# Mutations at the interface between an antibody Fv and a PASTA domain-containing protein

The target was a PASTA domain-containing protein from Eubacteriales.

Target sequence: MVNMPNVLGMRLEDALAECRAQGVEPEIVMTLPPKGREQGTIRVIRAKEGVLTVSRFEDELSPVVQ

Starting Fv, numbered sequentially along each chain: VH: QVQLVQSGAEVRKPGASVKVSCKASGDGFRLKAYSWVRQAPGQGLEWMGGILPILGKANYAQAFQGRVTITANESTSTAYMELSSLRSEDTAIYYCARSLTPGYSNAYWGAGTLVTVSS VL: DIQMTQSPSTLSASIGDRVTITCRASEGVLRFLAWYQQKPGKAPKLLIYKASTLQSGAPSRFSGSGSGTDFTLTISSLQPDDFATYYCQQSRTTPWTFGGGTKLEIK

A model of the two together, with the target as the first chain:
């Protein structure tokens, strides 16, 4: 059983860094964007059973202000 | 089943550049990490750098920083390594390898490309 | 850079022997450690990854152990096909350095 770190919503490269820090070696699976999108940030949409499921999203442009 | 087919042997003079290709068969090219590893005659294995095509970023060993460029073309499922400012010490077999998971162990290896640097 | 020190550099052993090859990392690499076998004129072949996981198709006489800095590759009963050079590699931190290799010679 592979315990996945909490990486939901992270950019893929940040999620991989966290997995590496936790000693987890995930497989990556990508969902195809409906429109064949080639731009935007790749983010984790599911992290279970040793697998990161990712998809491509538009980047956030308005960060949260405290 | 993954096969890695590398370009053919090269002969170069010192100061020149060489670009070696590695064409991957099978699905998932952009989601797997590709490494370049060289082996000089009678010597051990030396990691040069690697790339995860979907991220488009390459990492390089410091010994090669500034001389090596690693790229990937997703439409042709081909990884490339270009080494510039060649020296006779760069004579080696250059392997491409594909990991089981990003940045981890290399389960699949090309047959290697001999690069000879001689005056 | 993380330095990987293999020992011994050369090992002579007889068919049927239990063989142990060691690999020491200059800093902790968790379990991000692989073992490869290479025969002359051939590409390296993955035997063990994640320190102790046997690669599909590798003979069950091979096993790996260790974590952090100290790792071992064990061949439980040496066979003629095991005559080769063995390398460890860490993949915790780039550059993903190899050990210097251990040449296993069959006596």
């Amino acid at each position: 059983m592979v315990n996945m770190p909490n990486v939901l919503g992270m950019r893929l490269e940040d999620a991989l860094a966290e997995c590496r820090a936790q000693g987890v070696e995930p497989e990556i699976v990508m969902t195809l964007p409906p429109k064949g999108r080639e731009q935007g940030t790749i983010r984790v949409i599911r992290a279970k059973e040793g697998v990161l499921t990712v998809s491509r999203f538009e980047d956030e442009l308005s960060p949260v202000v405290q | 089943q993954v096969q890695l087919v590398q370009s053919g042997a090269e002969v170069r003079k010192p100061g020149a550049s060489v670009k070696v290709s590695c064409k991957a068969s099978g699905d998932g090219f952009r989601l797997k990490a590709y490494s370049w590893v060289r082996q000089a005659p009678g010597q051990g294995l030396e990691w040069m750098g690697g790339i995860l095509p979907i991220l488009g970023k390459a990492n390089y060993a410091q010994a090669f920083q500034g001389r090596v460029t690693i790229t990937a073309n997703e439409s042709t499922s081909t990884a490339y390594m270009e080494l510039s400012s060649l020296r006779s010490e760069d004579t080696a077999i250059y392997y491409c390898a594909r990991s089981l998971t990003p940045g981890y162990s290399n389960a699949y290896w090309g047959a290697g490309t001999l690069v000879t640097v001689s005056s | 850079d993380i330095q990987m020190t293999q020992s011994p550099s050369t090992l002579s052993a007889s068919i049927g022997d239990r063989v142990t090859i060691t690999c020491r990392a200059s800093e902790g690499v968790l379990r991000f450690l692989a073992w490869y076998q290479q025969k002359p004129g051939k590409a390296p072949k993955l035997l063990i990854y994640k320190a102790s996981t046997l690669q599909s198709g590798a003979p069950s006489r091979f096993s790996g152990s260790g974590s952090g800095t100290d790792f071992t590759l064990t061949i439980s009963s040496l066979q003629p096909d095991d005559f080769a050079t063995y390398y460890c590699q860490q993949s915790r931190t780039t550059p993903w350095t190899f050990g210097g290799g251990t040449k296993l010679e069959i006596k």

All structures and binding outcomes described here were predicted rather than measured.

## Target R20 and the L12, I28 and I42 surface

The first step combined VH K32R with VL R92K/P95V. The starting Fv could not be placed reliably on the target, so the old residues had no assignable contacts. The mutant was more likely to bind, by the model, and became the incumbent, the design on which further mutations were made. VH R32 formed a salt bridge with target E27, the VL K92 backbone hydrogen-bonded to target R20, and VL V95 made no lasting contact. The charge pair may have anchored the complex, although no mutation was tested alone.

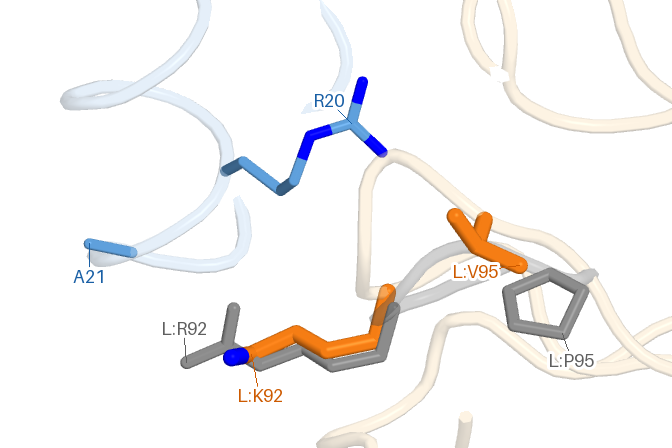
VL R92K/P95V near target R20 and A21, with old side chains in gray, new ones in orange and target residues in blue. In every panel, a dashed line is a polar contact in that particular model; a bond that most other predictions lack is treated as absent in the text.

Step 2 introduced VH L31I/I54T and VL L30P. VH L31 had rested on target I28 and VH I54 on target L12 and I42, while VL L30 grazed target R20, A21 and G23. The predicted effect was strongly negative, and no reliable binding mode remained. A smaller, polar threonine probably suited the hydrophobic patch poorly, and proline may have distorted CDR-L1.

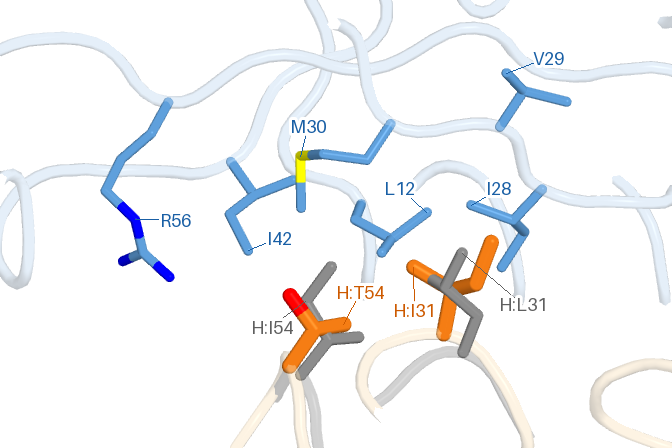
VH L31I/I54T with target L12, I28, M30 and I42.

In step 3, VH I54M altered the same contact with target L12 and I42, and VL S91Y replaced a serine lying lightly against target R20. The model judged this variant less likely to bind. Its placement was uncertain, so contacts could not show whether the flexible methionine or the bulky tyrosine was responsible.

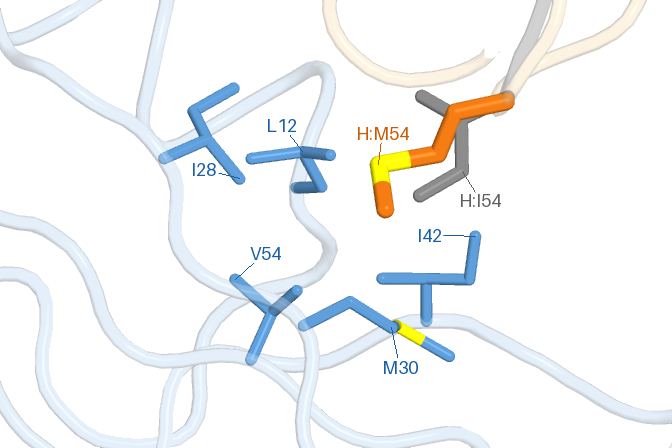
VH I54M with target L12, I28, M30 and I42.

Step 4, VH I54W/P102W, enlarged the isoleucine on target L12 and I42 and a proline packed against target I28. Binding became much less likely, by the model, and the Fv had no dependable orientation. Tryptophan is hydrophobic, but its rings may have been too large for either site.

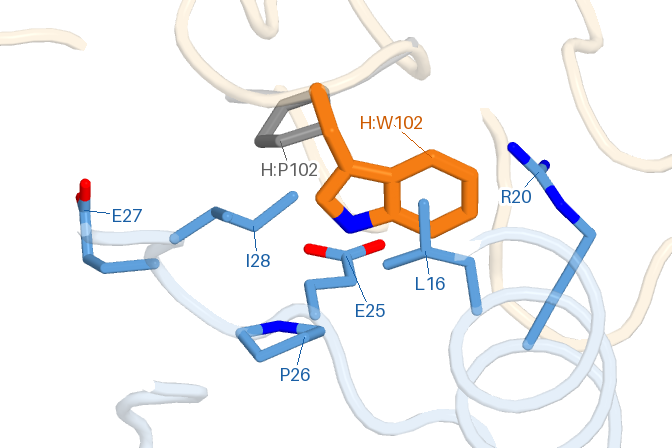
VH P102W with target L16, R20 and E25 to I28.

Step 5, VH I54W/K57P/P102Y, changed those two positions along with a lysine that formed a salt bridge with target E13. The predicted effect was strongly negative. No trustworthy complex emerged, plausibly because added bulk coincided with removal of a complementary charge.

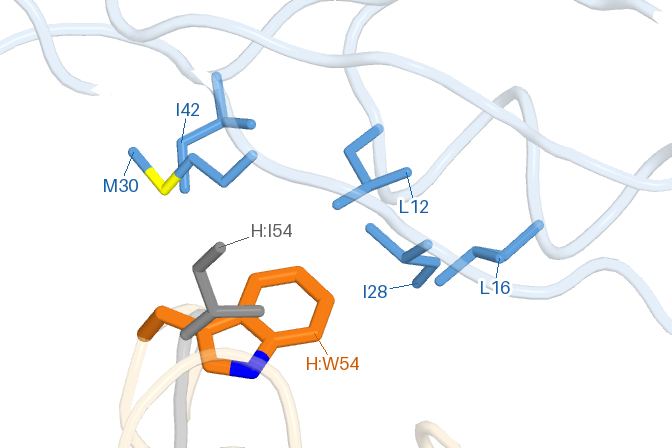
VH I54W with target L12, L16, I28, M30 and I42.

Step 6 was VH L52M/I54W, pairing the isoleucine on target L12 and I42 with a leucine that only brushed target L16. The predicted effect was negative, with the complex unresolved, and the step 1 design remained the incumbent. Every variant containing VH I54W had lost ground, which implicated the tryptophan without isolating it.

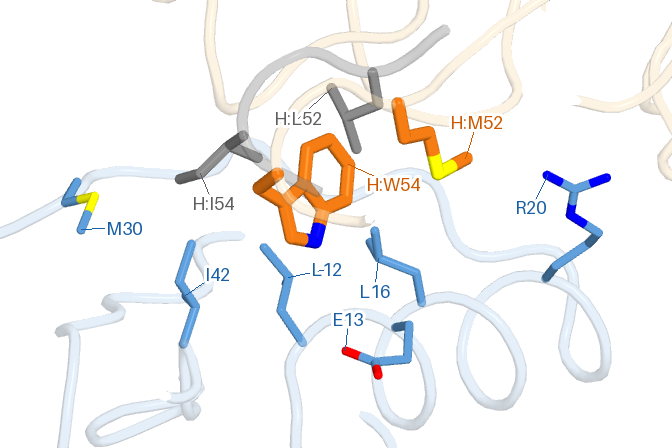
VH L52M/I54W with target L12, L16, M30 and I42.

## CDR-H3 and target E25 to I28

Step 7 joined VH G103S to VL L30M/W96S. VH G103 had skimmed target R20, VL L30 lay loosely by target R20, A21 and G23, and VL W96 had no stable partner. The variant was more likely to bind, by the model, and was carried forward. VH S103 hydrogen-bonded to target E25 and VL M30 packed against target G23, while VL S96 stayed unengaged. Elsewhere, VH L31 reached target M30 and VH P102 reached target L16, whereas VH I54 lost its packing on target L12 and VH Y104 on target E25 and P26. A hydroxyl for the carboxylate and a longer side chain over the glycine could both have helped.

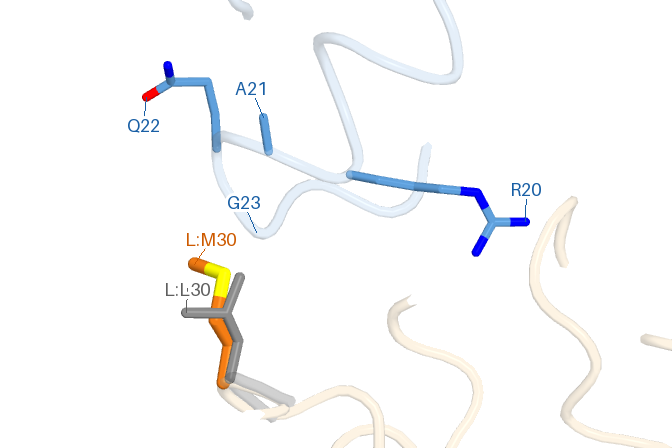
VL L30M beside target R20 to G23.

Step 8 tested VH L52I/P102T. The leucine had grazed target L16 and I28, while the proline packed against target L16, P26 and I28 and bonded through its backbone to target R20. The predicted effect was neutral, and the incumbent stayed. VH I52 still brushed target L16, and VH T102 exchanged packing on target P26 for hydrogen bonds to that residue's backbone, apparently an even trade.

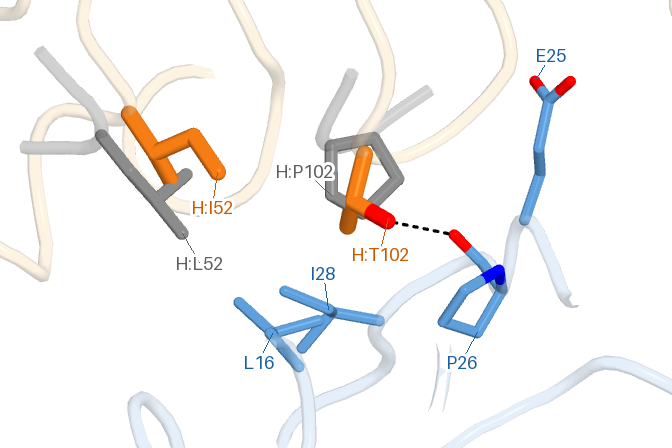
VH L52I/P102T with target L16, E25, P26 and I28.

In step 9, VH R30S/T101P replaced an arginine close to the like-charged target R56 and a threonine resting on target E25. The predicted effect was positive, and both mutations were kept. VH S30 made no persistent contact, and VH P101 lay against target E27. VH Y104 gained packing on target R20 and E25, while VH P102 lost it on target L16 and I28. Relief of repulsion, a stiffer CDR-H3, or both may explain the gain.

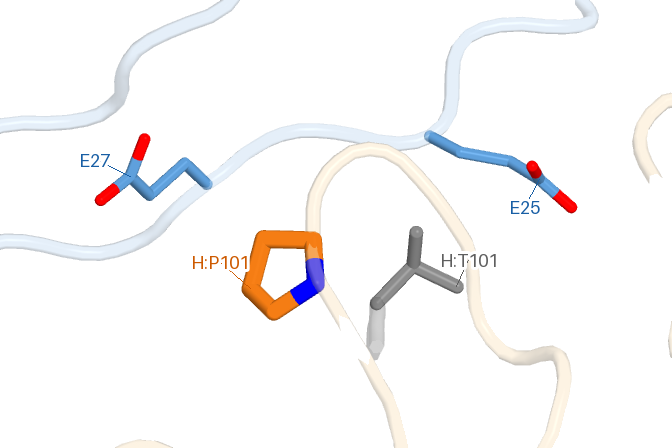
VH T101P beside target E25 and E27.

Step 10 combined VH L31F/P101S with VL S91A. VH L31 had covered target I28, V29 and M30, VH P101 had met target E27, and the VL S91 backbone had bonded to target R20. By the model, the mutant was less likely to bind. VH S101 hydrogen-bonded to target E25 and VH P102 recovered its packing, but VH F31 missed target V29 and VL A91 disengaged. VH Y104 also lost its packing, as did VL F32 on target V24. These scattered changes suggested that the loops had shifted unfavorably.

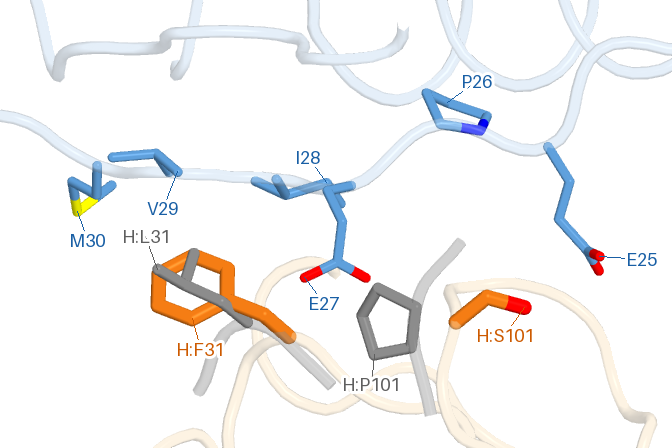
VH L31F/P101S along target E25 to M30.

Step 11, VH L52N/P101D, replaced the leucine lightly touching target L16 and I28 and the proline on target E27. The predicted effect was strongly negative, and the Fv could no longer be positioned with confidence. Aspartate was probably repelled by target E25 and E27, although the polar asparagine or loss of proline's rigidity may have contributed.

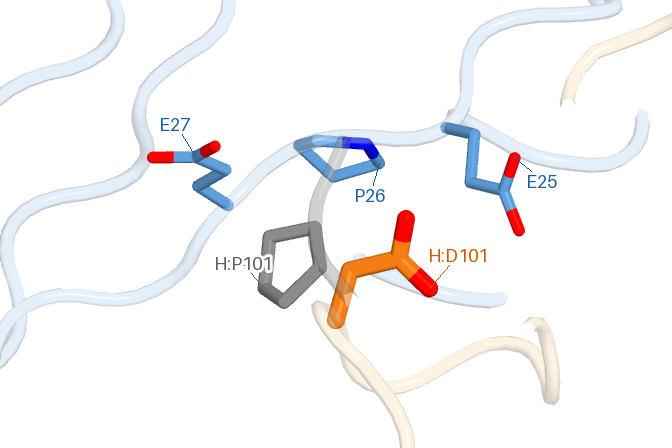
VH P101D beside target E25, P26 and E27.

## CDR-L1 and the target loop around G23

Step 12 paired VH P102N with VL F32L. The proline by then only grazed target E25, whereas the phenylalanine spanned target R20, G23, V24 and E25. The model found this design more likely to bind, and it became the incumbent. VH N102 brushed target E25 and E27, VL L32 retained target G23 and E25, VL M30 gained target Q22, and VL K92 lost its backbone bond to target R20. These contacts did not readily explain the improvement.

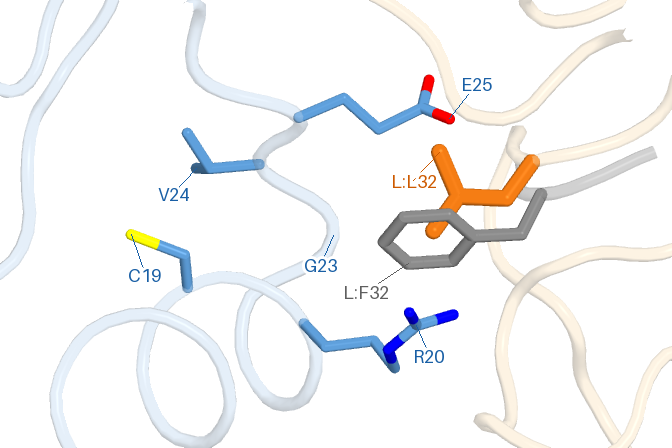
VL F32L with target R20, G23, V24 and E25.

Step 13 introduced VH A107G and VL V29I/L32F. Of the old residues, only VL L32 had steadily touched the target, at G23 and E25. The predicted likelihood of binding was essentially unchanged, and the incumbent stood. Phenylalanine's broader contacts and the VL K92 bond returned, while VL M30 left target Q22. This hinted that VH P102N had mattered in step 12, though the accompanying mutations left room for doubt.

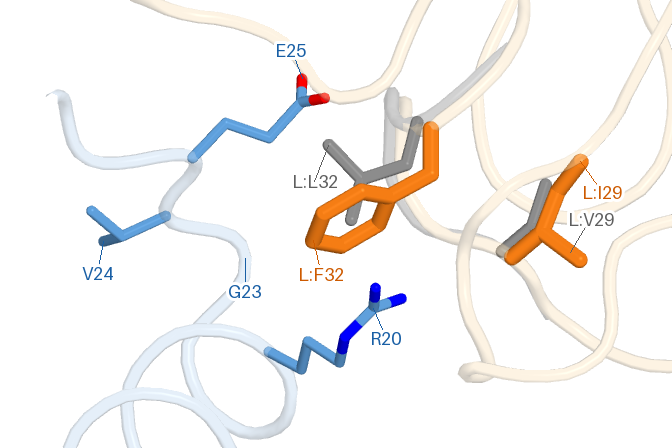
VL V29I/L32F with target R20, G23, V24 and E25.

## CDR-H2 and the VL loops

In step 14, VH I54T/S105L changed the isoleucine, now seated on target M30 and I42, and a serine in marginal contact with target E25. The variant was far less likely to bind, by the model. VH T54 kept only target I42, and VH L105 remained marginal. VL S91 gained a hydrogen bond to target E25, but the salt bridge between VH R32 and target E27 disappeared. That loss and the reduced hydrophobic packing were plausible causes.

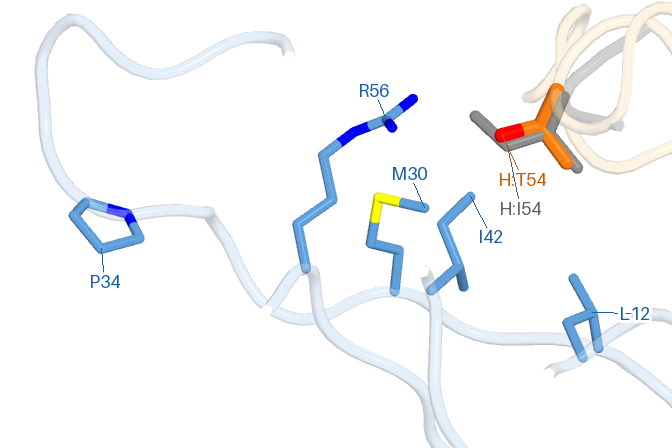
VH I54T with target L12, M30, I42 and R56.

Step 15 combined VH L55F, at a leucine lying on target L12 and E13, with VL T93I, at a threonine whose backbone bonded to target R20. The predicted effect was negative. VL I93 kept that bond, VH F55 added target L16 and VL S91 bonded to target E25, yet VH K57 lost its salt bridge with target E13. The larger ring may have displaced a charge pair worth more than the added contacts.

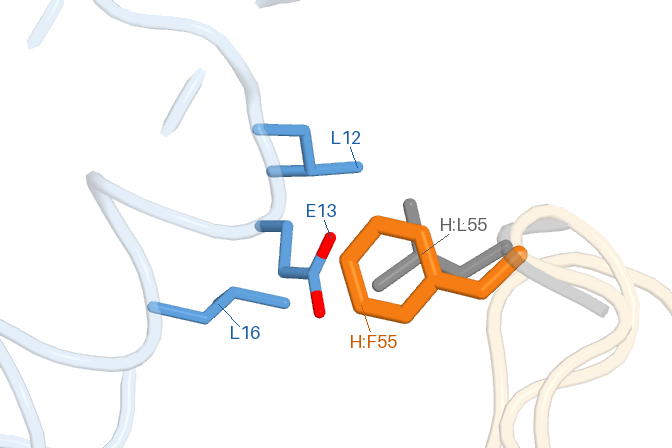
VH L55F against target L12, E13 and L16.

Step 16, VL L32I/K92Y, replaced the leucine on target G23 and E25 and a lysine skimming target R20 and A21. The model saw little difference, and neither mutation was kept. Both new residues reproduced the old contacts, suggesting tolerant positions.

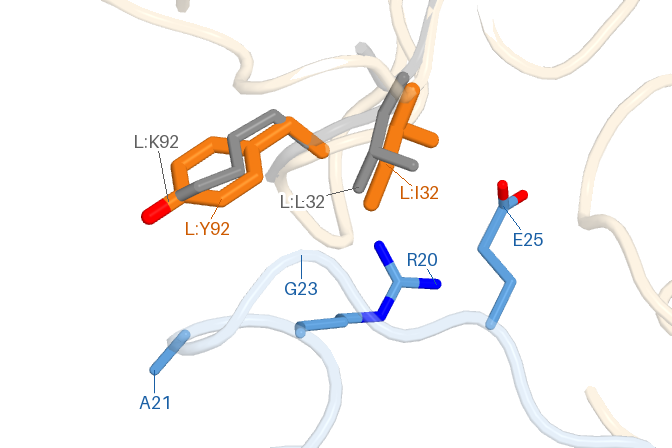
VL L32I/K92Y with target R20, A21, G23 and E25.

## The interface as a whole

The best design was that of step 12, carrying VH R30S/K32R/T101P/P102N/G103S and VL L30M/F32L/R92K/P95V/W96S. It had a confidently predicted interface and was far more likely to bind, by the model, than the starting Fv.

Final sequence: VH: QVQLVQSGAEVRKPGASVKVSCKASGDGFSLRAYSWVRQAPGQGLEWMGGILPILGKANYAQAFQGRVTITANESTSTAYMELSSLRSEDTAIYYCARSLPNSYSNAYWGAGTLVTVSS VL: DIQMTQSPSTLSASIGDRVTITCRASEGVMRLLAWYQQKPGKAPKLLIYKASTLQSGAPSRFSGSGSGTDFTLTISSLQPDDFATYYCQQSKTTVSTFGGGTKLEIK

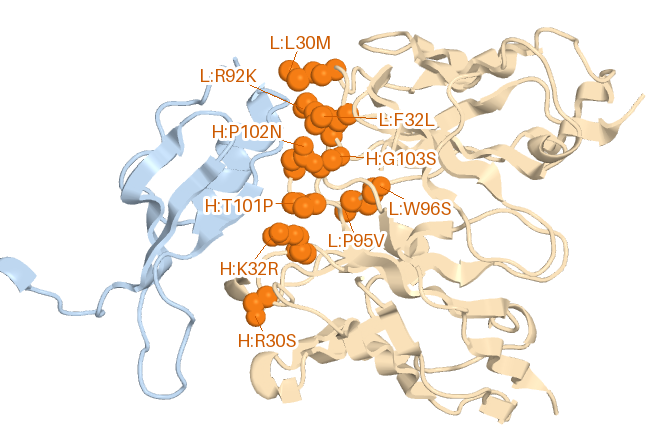
The final complex, with the target in pale blue, the Fv in pale orange and side chains differing from the start as orange spheres.

The predictions favored complementary partners for the target's glutamates: cationic VH R32 for target E27, cationic VH K57 for target E13, and the VH S103 hydroxyl for target E25, against which VH Y104 and VL K50 also packed. They favored medium-sized aliphatic side chains on the hydrophobic surface, with VH L31 on target I28, VH I54 on target M30 and I42, and VH L55 on target L12. Proline was preferred at VH 101, while VL M30 and a hydrophobic residue at VL 32 covered target G23. Target R20 was held by the backbones of VL S91 and VL T93 and by packing from VL T94 and VH Y104, so loop shape probably mattered there.

Although mutations were always tested in groups, the predictions argued against replacing VH I54, placing aromatic rings at VH 31, 55 or 102, and setting like charges near target R56 or target E25 and E27. Extra contacts were not favored when they came at the expense of a salt bridge.